Substitutions at an antibody interface with the cysteine protease Prp

The target is the ribosomal processing cysteine protease Prp from Spirochaetota; the sequence shown may be only one domain of it. The binder is an antibody Fv, a VH paired with a VL. Residues are numbered sequentially along each chain as shown.

Target, Prp: MITVMFNVYANGLLNTITISGHAEFDKKGKDIVCAAVSVLIQTFYMTLKQLDGLIVNLIDDKVFSVTIENDFKNYTETLYGICSFLLTGIYLLKKNYPDYIKIINKGVNNGTS

Starting design, VH and VL: VH: EVQLVESGGGLVQPGGSLRLSCAASGFIIGSRLIHWVRQAPGKGLEWVASIISYARTISYADSVKGRFTISADTSKNTAYLQMNSLRAEDTAVYYCARVSPKGPGASFDYWGQGTLVTVSS VL: DIQMTQSPSSLSASVGDRVTITCRASQSIGNYLAWYQQKPGKAPKLLIYSASTLQSGVPSRFSGSRSGTDFTLTISSLQPEDFATYYCQQSYGSGTGGITFGQGTKVEIK

Predicted complex (target, then binder):
């Protein structure tokens, strides 16, 4: 099972998203659920890195975790689009593969600097 | 131009129900935090509820939990507040408001005109 | 819940006066504080966000500052259009106890 855990800032933008575990939908190398989640989260990270001056922290260890720091510069409109695209994709995968993806929505996490 | 328009207020008896609407224009509601804030006659402002559709994140004030339900229909660009088990203390002007995209906090840069809800026998 | 204690609850002032309104938070809220102006029969209008940042289109006579858990709205030279009720609002608690407002400060003509 893949676990997707996320929280948002008080303004509604994604703060941190963390991916852990394995779907075990199919054999390693053939698992389309793992492949789909991997493409979504890696594309998300790579897209954020194109926004010059935005501070994005990556943890790539036992878990894959992306954090957007709270200095959004002039990118807030763009970030709403990017974050919406990502979570729409994650919820679509949960709808289609409910036994293989767990979503933990931690809600608003403001004030933690 | 960003606009928010509330509707659905009126006179209702205690224990009754009303559904408020917040129609948005000039932005896409599904990717924004929308809040309901109320103001009893002659009183201050009280936060009621919030929704972020894309993140499926909903919050309520303790005073309304279990009685009120916030929702959104992104195809109509409209947020809703379903108010059940209404009490006299729910009498207020109800505003919907959008969170500013500037800064990480929840500051409300656009407000509707408000809709009056009166709960009276 | 995070309580916002606003003072004074009302004040009388003349055009041209310097006006100071304060809010105290019951705990640390960082800079998660906004100030609003509200005129009778109208929705609130955002003046200051992030404790000290002026909202676009708001006159520069308005300013905000922070000292610990104490927040101040200052109007450097009161104008006739500034007679209104002012509210502070914290959003630090929006993830835990919710958003809260101060009780308001009514600024009246002396």
């Amino acid at each position: 099972m893949i676990t997707v855990m996320f929280n948002v800032y008080a303004n509604g933008l994604l703060n941190t998203i963390t991916i852990s575990g394995h779907a075990e939908f199919d054999k390693k190398g053939k698992d389309i659920v793992c492949a789909a989640v991997s493409v979504l989260i890696q594309t998300f990270y790579m897209t954020l890195k194109q926004l010059d001056g935005l501070i994005v922290n990556l943890i790539d260890d036992k878990v894959f975790s992306v954090t957007i720091e709270n200095d959004f510069k002039n990118y807030t409109e763009t970030l709403y689009g990017i974050c919406s695209f990502l979570l729409t994709g994650i919820y679509l995968l949960k709808k289609n593969y409910p036994d293989y993806i767990k979503i933990i929505n931690k809600g608003v996490n403001n004030g933690t600097s | 131009e960003v606009q928010l328009v509330e509707s659905g207020g009126g006179l209702v008896q205690p224990g009754g129900s009303l559904r408020l609407s917040c129609a948005a224009s000039g932005f896409i509601i599904g990717s924004r935090l929308i809040h309901w804030v109320r103001q009893a006659p002659g009183k201050g402002l009280e936060w009621v509820a919030s929704i972020i559709s894309y993140a499926r994140t909903i919050s309520y004030a303790d005073s309304v939990k279990g009685r009120f339900t916030i929702s959104a229909d992104t195809s109509k660009n409209t947020a809703y507040l379903q108010m059940n088990s209404l009490r006299a203390e729910d009498t207020a002007v109800y505003y919907c408001a959008r969170v500013s995209p500037k800064g990480p906090g929840a500051s409300f840069d656009y407000w509707g005109q408000g809709t009056l809800v009166t709960v009276s026998s | 819940d995070i309580q916002m204690t606003q003072s004074p609850s009302s004040l009388s002032a003349s055009v041209g006066d310097r006006v100071t309104i304060t809010c105290r938070a019951s705990q640390s809220i960082g800079n998660y504080l906004a100030w609003y102006q509200q005129k009778p029969g109208k929705a609130p209008k955002l003046l200051i966000y992030s404790a000290s940042t002026l909202q676009s289109g708001v006159p520069s006579r308005f300013s905000g500052s922070r000292s610990g858990t104490d927040f101040t709205l200052t109007i450097s030279s009161l104008q006739p259009e500034d007679f209104a009720t002012y509210y502070c609002q914290q959003s630090y608690g929006s993830g835990t106890g919710g958003i809260t407002f101060g009780q308001g400060t009514k600024v009246e003509i002396k």

The structures and the changes in binding described here are all computed by a prediction model; none was measured in a lab.

In the model of the starting design, VH does most of the work. In CDR-H1, R32 forms a salt bridge with target E77 and lies against target Y80, while L33 rests on target N11 and G12. In CDR-H2, Y54 reaches a helical patch of the target, C83, S84 and L87, and its side chain hydrogen-bonds to the backbone of target G12 and L14. Next to it, I52 covers target G12, R56 lies along target Y91, and T57 sits by target N105 and G107. CDR-H3 runs beside the target's N-terminal loop, where P104 pairs backbone to backbone with target A10 and N11. VL adds a smaller contact, with Y32, S91, Y92 and S94 gathered around target N110.

1. VL S94 is a small polar residue in CDR-L3, at the edge of the interface. What happens if the longer, still polar glutamine replaces it, as S94Q? The variant ranks about level with the parent sequence, which stays as it was. S94 hydrogen-bonds to target N110; Q94 gives up that bond and lies against target V108 instead. One contact is exchanged for another, which may be why the prediction hardly moves.

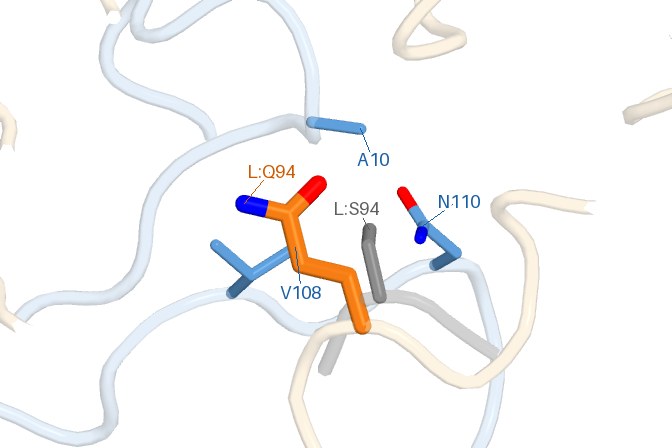
VL S94Q, with the old side chain in gray, the new one in orange and target residues A10, V108 and N110 in blue. Throughout, dashed lines are the polar contacts of just the one model drawn; the text goes by what most predictions agree on, which may be fewer bonds.

2. VH R56 sits in CDR-H2. Does it matter whether the positive charge there is carried by arginine or by lysine, as in R56K? Predicted affinity is essentially unchanged, and the parent sequence is kept. Both residues lie against target Y91, and both make a hydrogen bond to target N105 through their own backbone. Since lysine keeps the charge and a long side chain, the similar result is unsurprising.

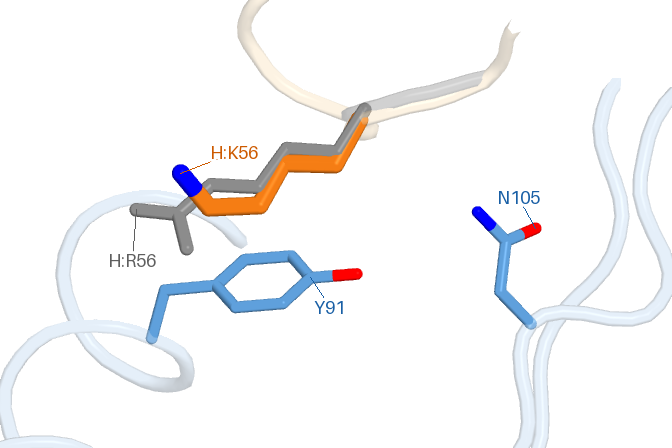
VH R56K beside target residues Y91 and N105.

3. VH G105 has no side chain and lies in CDR-H3, near the target's N-terminal loop. Could a polar side chain find a partner there, as in G105N? Computed binding neither rises nor falls appreciably, so the parent sequence stands. N105 makes only the same slight contact with target A10 and N11 that glycine made. Elsewhere, the backbone hydrogen bond from VH P101 to target T76 disappears, apparently at little predicted cost.

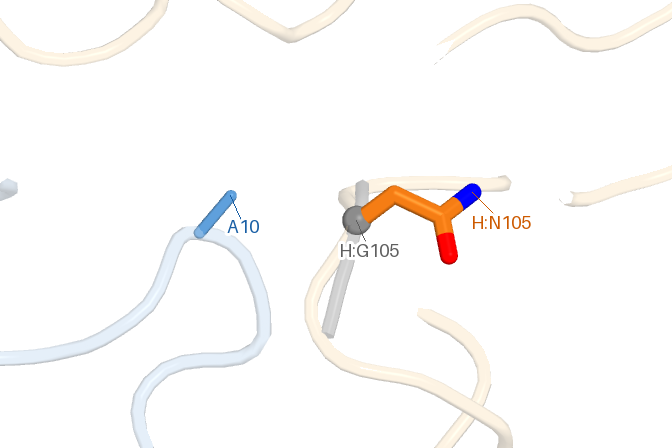
VH G105N near target residue A10.

4. Two substitutions now come together, T57V/G105A, both in VH. The first replaces a polar CDR-H2 residue with a nonpolar one of similar size; the second adds a single methyl group in CDR-H3. Is the pair an improvement? It ranks higher than the parent sequence and becomes the new parent. T57 had hydrogen-bonded to target N105 and rested on target G107; V57 keeps only the contact with G107. A105 still does no more than graze target A10 and N11. VL shifts too: Y32 moves from target N110 to A10, and S91 loses its backbone bond to N110. A nonpolar side chain may suit the spot beside G107, but the two substitutions were not separated, and the listed contacts do not account for the gain.

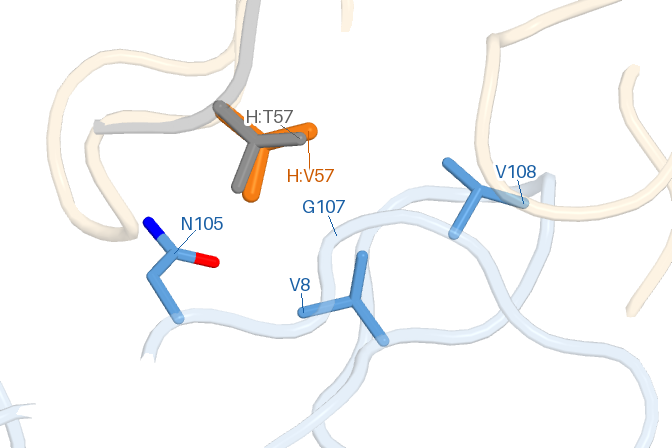
VH T57V with target residues V8, N105, G107 and V108.

5. How much do the VL tyrosines contribute? The variant Y32G/Y92I removes one side chain in CDR-L1 and replaces an aromatic one in CDR-L3 with an aliphatic one. It comes out behind in the prediction, and the parent sequence is retained. Y32 had rested on target A10, and G32 has no lasting contact with the target. Y92 had lain against target N110 and bonded to it through its backbone; I92 only brushes A10, N110 and G111. A new backbone bond from VH A55 to target Y91 does not make up the difference. Loss of the aromatic surface is a likely reason, though the pair cannot show which tyrosine matters more.

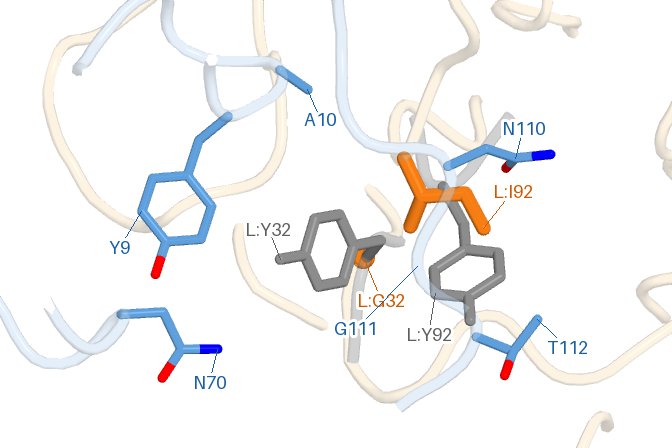
VL Y32G and Y92I with target residues Y9, A10, N70, N110, G111 and T112.

6. VH Y54 is the CDR-H2 residue that reaches the target's helical patch. Would a purely aliphatic side chain do as well there, as in Y54I? Predicted affinity falls, and the parent sequence is unchanged. Y54 makes side-chain hydrogen bonds to the backbone of target G12 and L14 and covers C83, S84 and L87. I54 keeps S84 and L87 but loses C83 and both hydrogen bonds. Isoleucine has no polar group with which to replace them, which probably explains much of the fall. This is a single substitution, so the result belongs to position 54 alone.

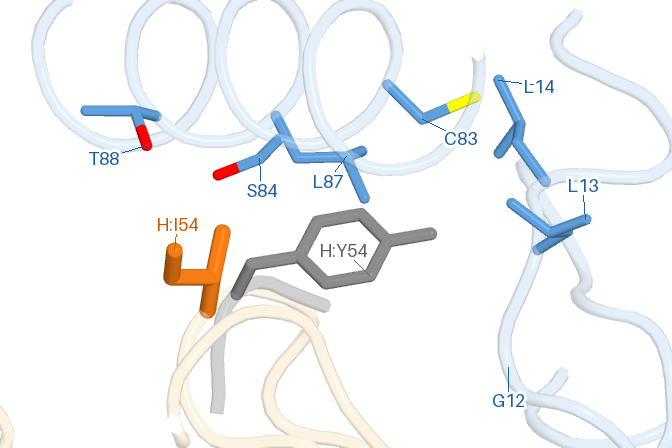
VH Y54I with target residues G12, L13, L14, C83, S84, L87 and T88.

7. Methionine is longer and more flexible than isoleucine. Can it serve at position 54 when a second methionine is placed in CDR-H3, giving Y54M/S100M in VH? The variant ranks far lower than the parent sequence, which remains in place. M54 makes only fleeting contact with target S84, L87 and Y91, and tyrosine's hydrogen bonds to G12 and L14 are gone. S100 had touched target N11 and Y80 lightly; M100 makes no stable contact at all. The loss of tyrosine's polar and aromatic contacts fits the drop, but S100M may share the blame.

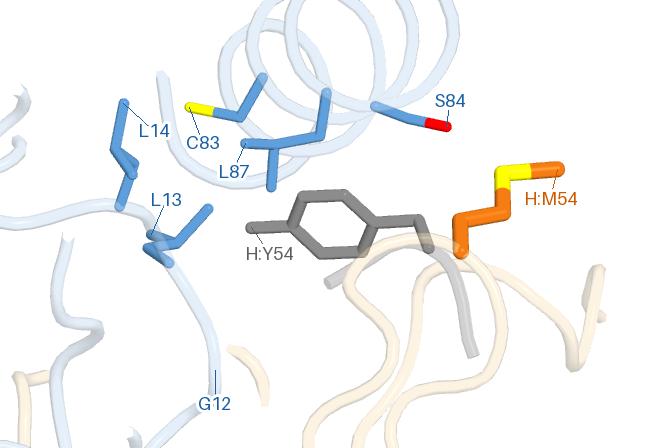
VH Y54M with target residues G12, L13, L14, C83, S84 and L87.

8. What if three VH positions are all given aliphatic side chains, as L33I/Y54V/V57L? Computed binding goes down, and the parent sequence carries on. I33 contacts target N11 and also G12, and L57 stays against G107 just as V57 did. V54, however, holds only S84 and makes neither of tyrosine's hydrogen bonds. The backbone bond from R56 to target N105 is lost as well, while A55 gains one to Y91. The shrunken contact at position 54 is the clearest deficit, although the other two substitutions cannot be cleared of a part in it.

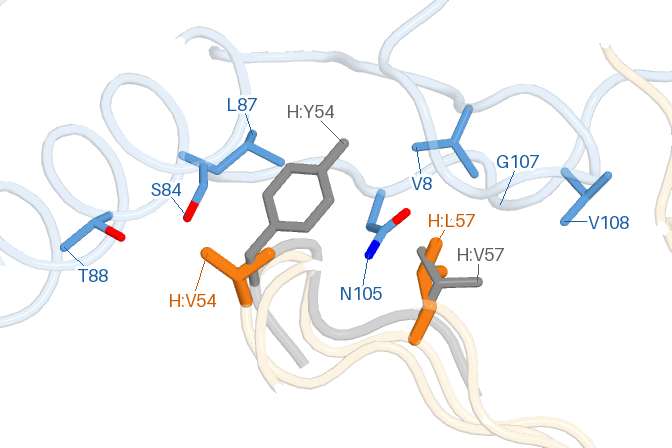
VH Y54V and V57L with target residues V8, S84, L87, T88, N105, G107 and V108.

9. If position 54 needs an aromatic ring, might a larger one serve? The variant I52H/Y54W, again in CDR-H2 of VH, tries tryptophan there and a polar histidine at position 52. It falls far behind in the prediction, leaving the parent sequence as it is. H52 still covers target G12, as I52 did. W54 keeps S84 but loses C83, L87 and the hydrogen bonds to G12 and L14. Tryptophan's greater bulk may fit this patch poorly, so an aromatic ring alone seems not to be enough; how much I52H contributes is unknown.

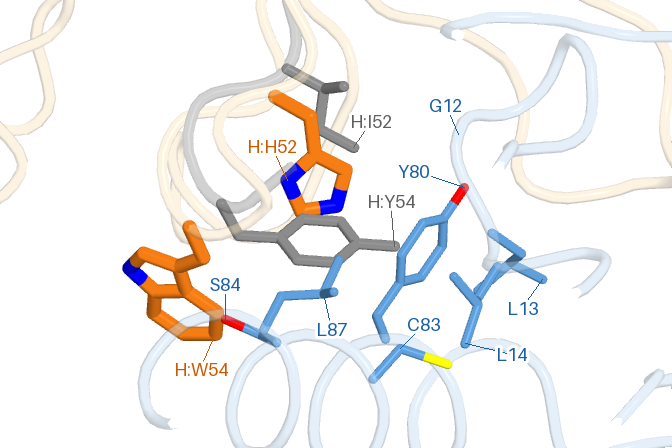
VH I52H and Y54W with target residues G12, L13, L14, Y80, C83, S84 and L87.

10. VH L33 lies in CDR-H1 against target N11. What does trimming it to a smaller nonpolar residue do, as in L33V? Alone, this substitution comes out ahead in the prediction, and V33 joins the parent sequence. Its own contact hardly changes, since V33 rests on N11 as L33 did. The differences lie elsewhere. VL Y32 returns to target N110, and S91 and S94 hydrogen-bond to N110 again, while VH Y54 loses its bond to L14 and P101 its backbone bond to T76. The smaller side chain may let the two domains settle differently, but that is only an inference.

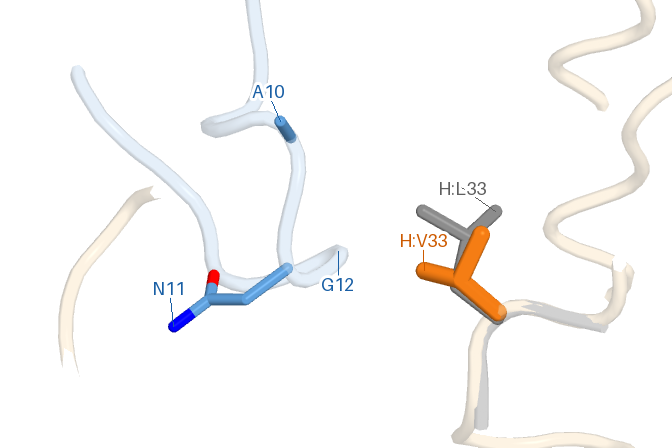
VH L33V with target residues A10, N11 and G12.

11. Can histidine, polar and aromatic, replace two neighbors in CDR-H2, as R56H/V57H in VH? Predicted affinity drops, and the parent sequence holds. The local contacts look intact: H56 lies against target Y91 and keeps the backbone bond to N105, and H57 still rests on G107. The one listed loss is distant, the hydrogen bond from VL S94 to target N110. Replacing nonpolar valine with a polar ring may be unfavorable beside G107, but the contacts do not settle it, and the two histidines were not tested apart.

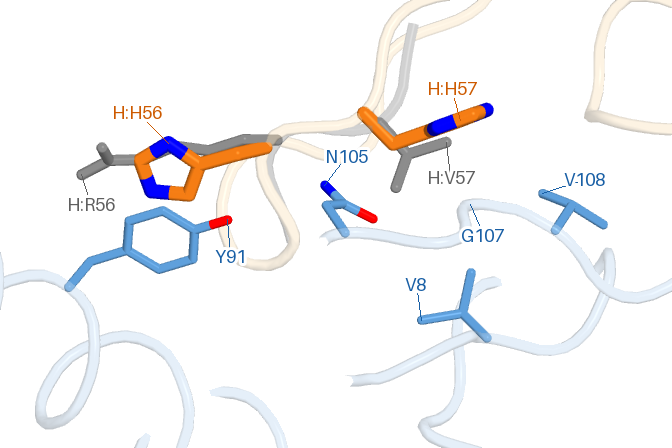
VH R56H and V57H with target residues V8, Y91, N105, G107 and V108.

12. Three VH substitutions come next, S31I/I52L/A105G. They put a nonpolar residue in place of a polar one in CDR-H1, change one aliphatic residue for another in CDR-H2, and restore glycine in CDR-H3. Do they help together? The variant ranks higher, and all three enter the parent sequence. S31 had only skimmed target Y80 and S84, whereas I31 lies firmly against both. L52 keeps G12 and adds V8. G105 contacts A10 and N11 as slightly as A105 did. P101 now rests on T76 and Y80, and A55 gains a backbone bond to Y91. Added nonpolar contact is a reasonable explanation, with the credit shared among the three.

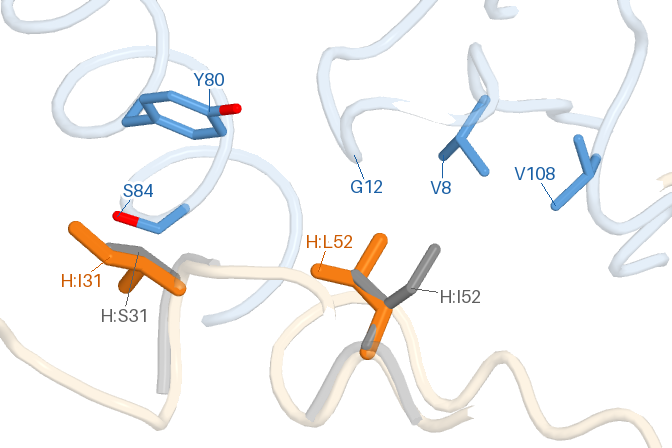
VH S31I and I52L with target residues V8, G12, Y80, S84 and V108.

13. Would a large aromatic residue in CDR-H3 add to the contact with the target's helix if position 52 is made smaller at the same time? That is L52V/P101F in VH. It ranks lower than the parent sequence, which is not altered. F101 does reach further, touching target E77 as well as T76 and Y80. But V52 covers G12 without V8, and I31 lets go of S84. Y54 even regains its bond to L14. Valine's shorter reach may explain the loss of V8; whether that or the phenylalanine drives the result cannot be told.

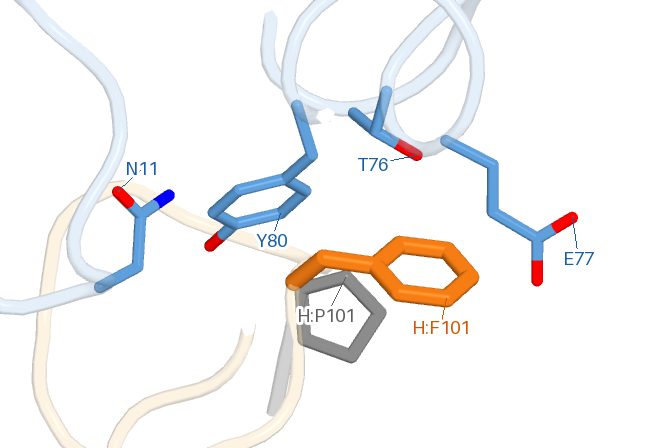
VH P101F with target residues N11, T76, E77 and Y80.

14. Finally, one substitution in each chain: A106V in CDR-H3 of VH and Y32L in CDR-L1 of VL. Does a slightly larger aliphatic residue offset the removal of a tyrosine? Computed binding stays about where it was, and the parent sequence is kept. V106 touches target A10 as faintly as A106 did. L32 only skims N110, where Y32 had rested on it and hydrogen-bonded to its backbone. VH G103 loses its backbone bond to N11, and P104 loses Y9 and its backbone pairing with A10. With so many contacts gone, a level result is not explained by the contacts.

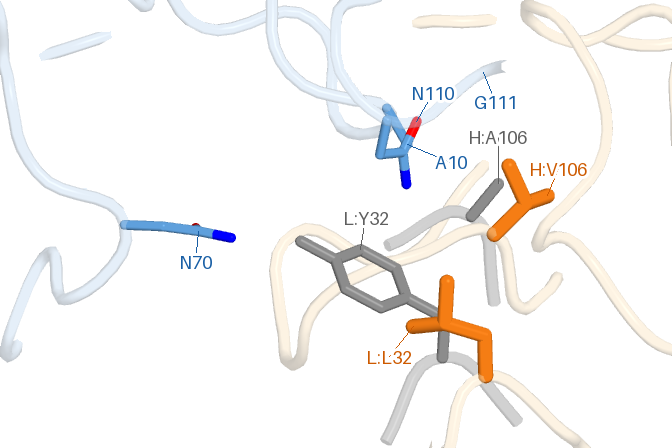
VH A106V and VL Y32L with target residues A10, N70, N110 and G111.

The best design overall is therefore the parent sequence that emerged from S31I/I52L/A105G. It differs from the starting design by four VH substitutions, S31I, L33V, I52L and T57V, and is predicted to bind far better than that start.

Final design, VH and VL: VH: EVQLVESGGGLVQPGGSLRLSCAASGFIIGIRVIHWVRQAPGKGLEWVASILSYARVISYADSVKGRFTISADTSKNTAYLQMNSLRAEDTAVYYCARVSPKGPGASFDYWGQGTLVTVSS VL: DIQMTQSPSSLSASVGDRVTITCRASQSIGNYLAWYQQKPGKAPKLLIYSASTLQSGVPSRFSGSRSGTDFTLTISSLQPEDFATYYCQQSYGSGTGGITFGQGTKVEIK

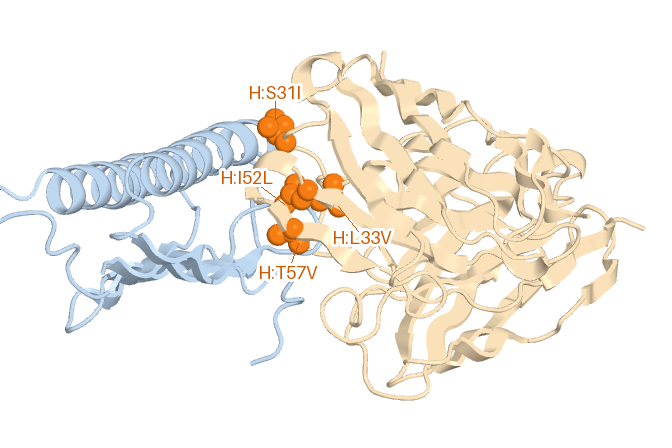
The whole final complex, with the target in pale blue, the binder in pale orange and the side chains that differ from the start as orange spheres.

What does this target want from a binder? The predictions most clearly favor tyrosine at VH 54, set against target C83, S84 and L87 and hydrogen-bonded to the backbone of G12. Isoleucine alone lowers the ranking, and every variant containing methionine, valine or tryptophan there also falls, though those came with other substitutions.

Around that tyrosine, the predictions favor nonpolar side chains of moderate size. Valine at VH 33 is supported by a substitution made alone. Isoleucine at 31, leucine at 52 and valine at 57 are supported only as parts of combinations. Histidine at 52 or 57 appears only in variants that rank lower, so polar rings there are best treated with caution.

At the rim, positive charge at VH 56 suits the site beside target Y91, and lysine serves about as well as arginine. R32, facing E77, was never varied, but its salt bridge pairs opposite charges and is sensible to keep. VH 105 tolerates glycine, alanine or asparagine with no clear preference.

On the VL side, target N110 is the anchor. S94 can become glutamine at little predicted cost. Removing Y32 and changing Y92 together is unfavorable, yet leucine at 32 alongside A106V is tolerated, so the need for an aromatic residue at 32 remains uncertain. Across the interface, a longer contact list does not guarantee a better prediction; it matters more which contacts are kept.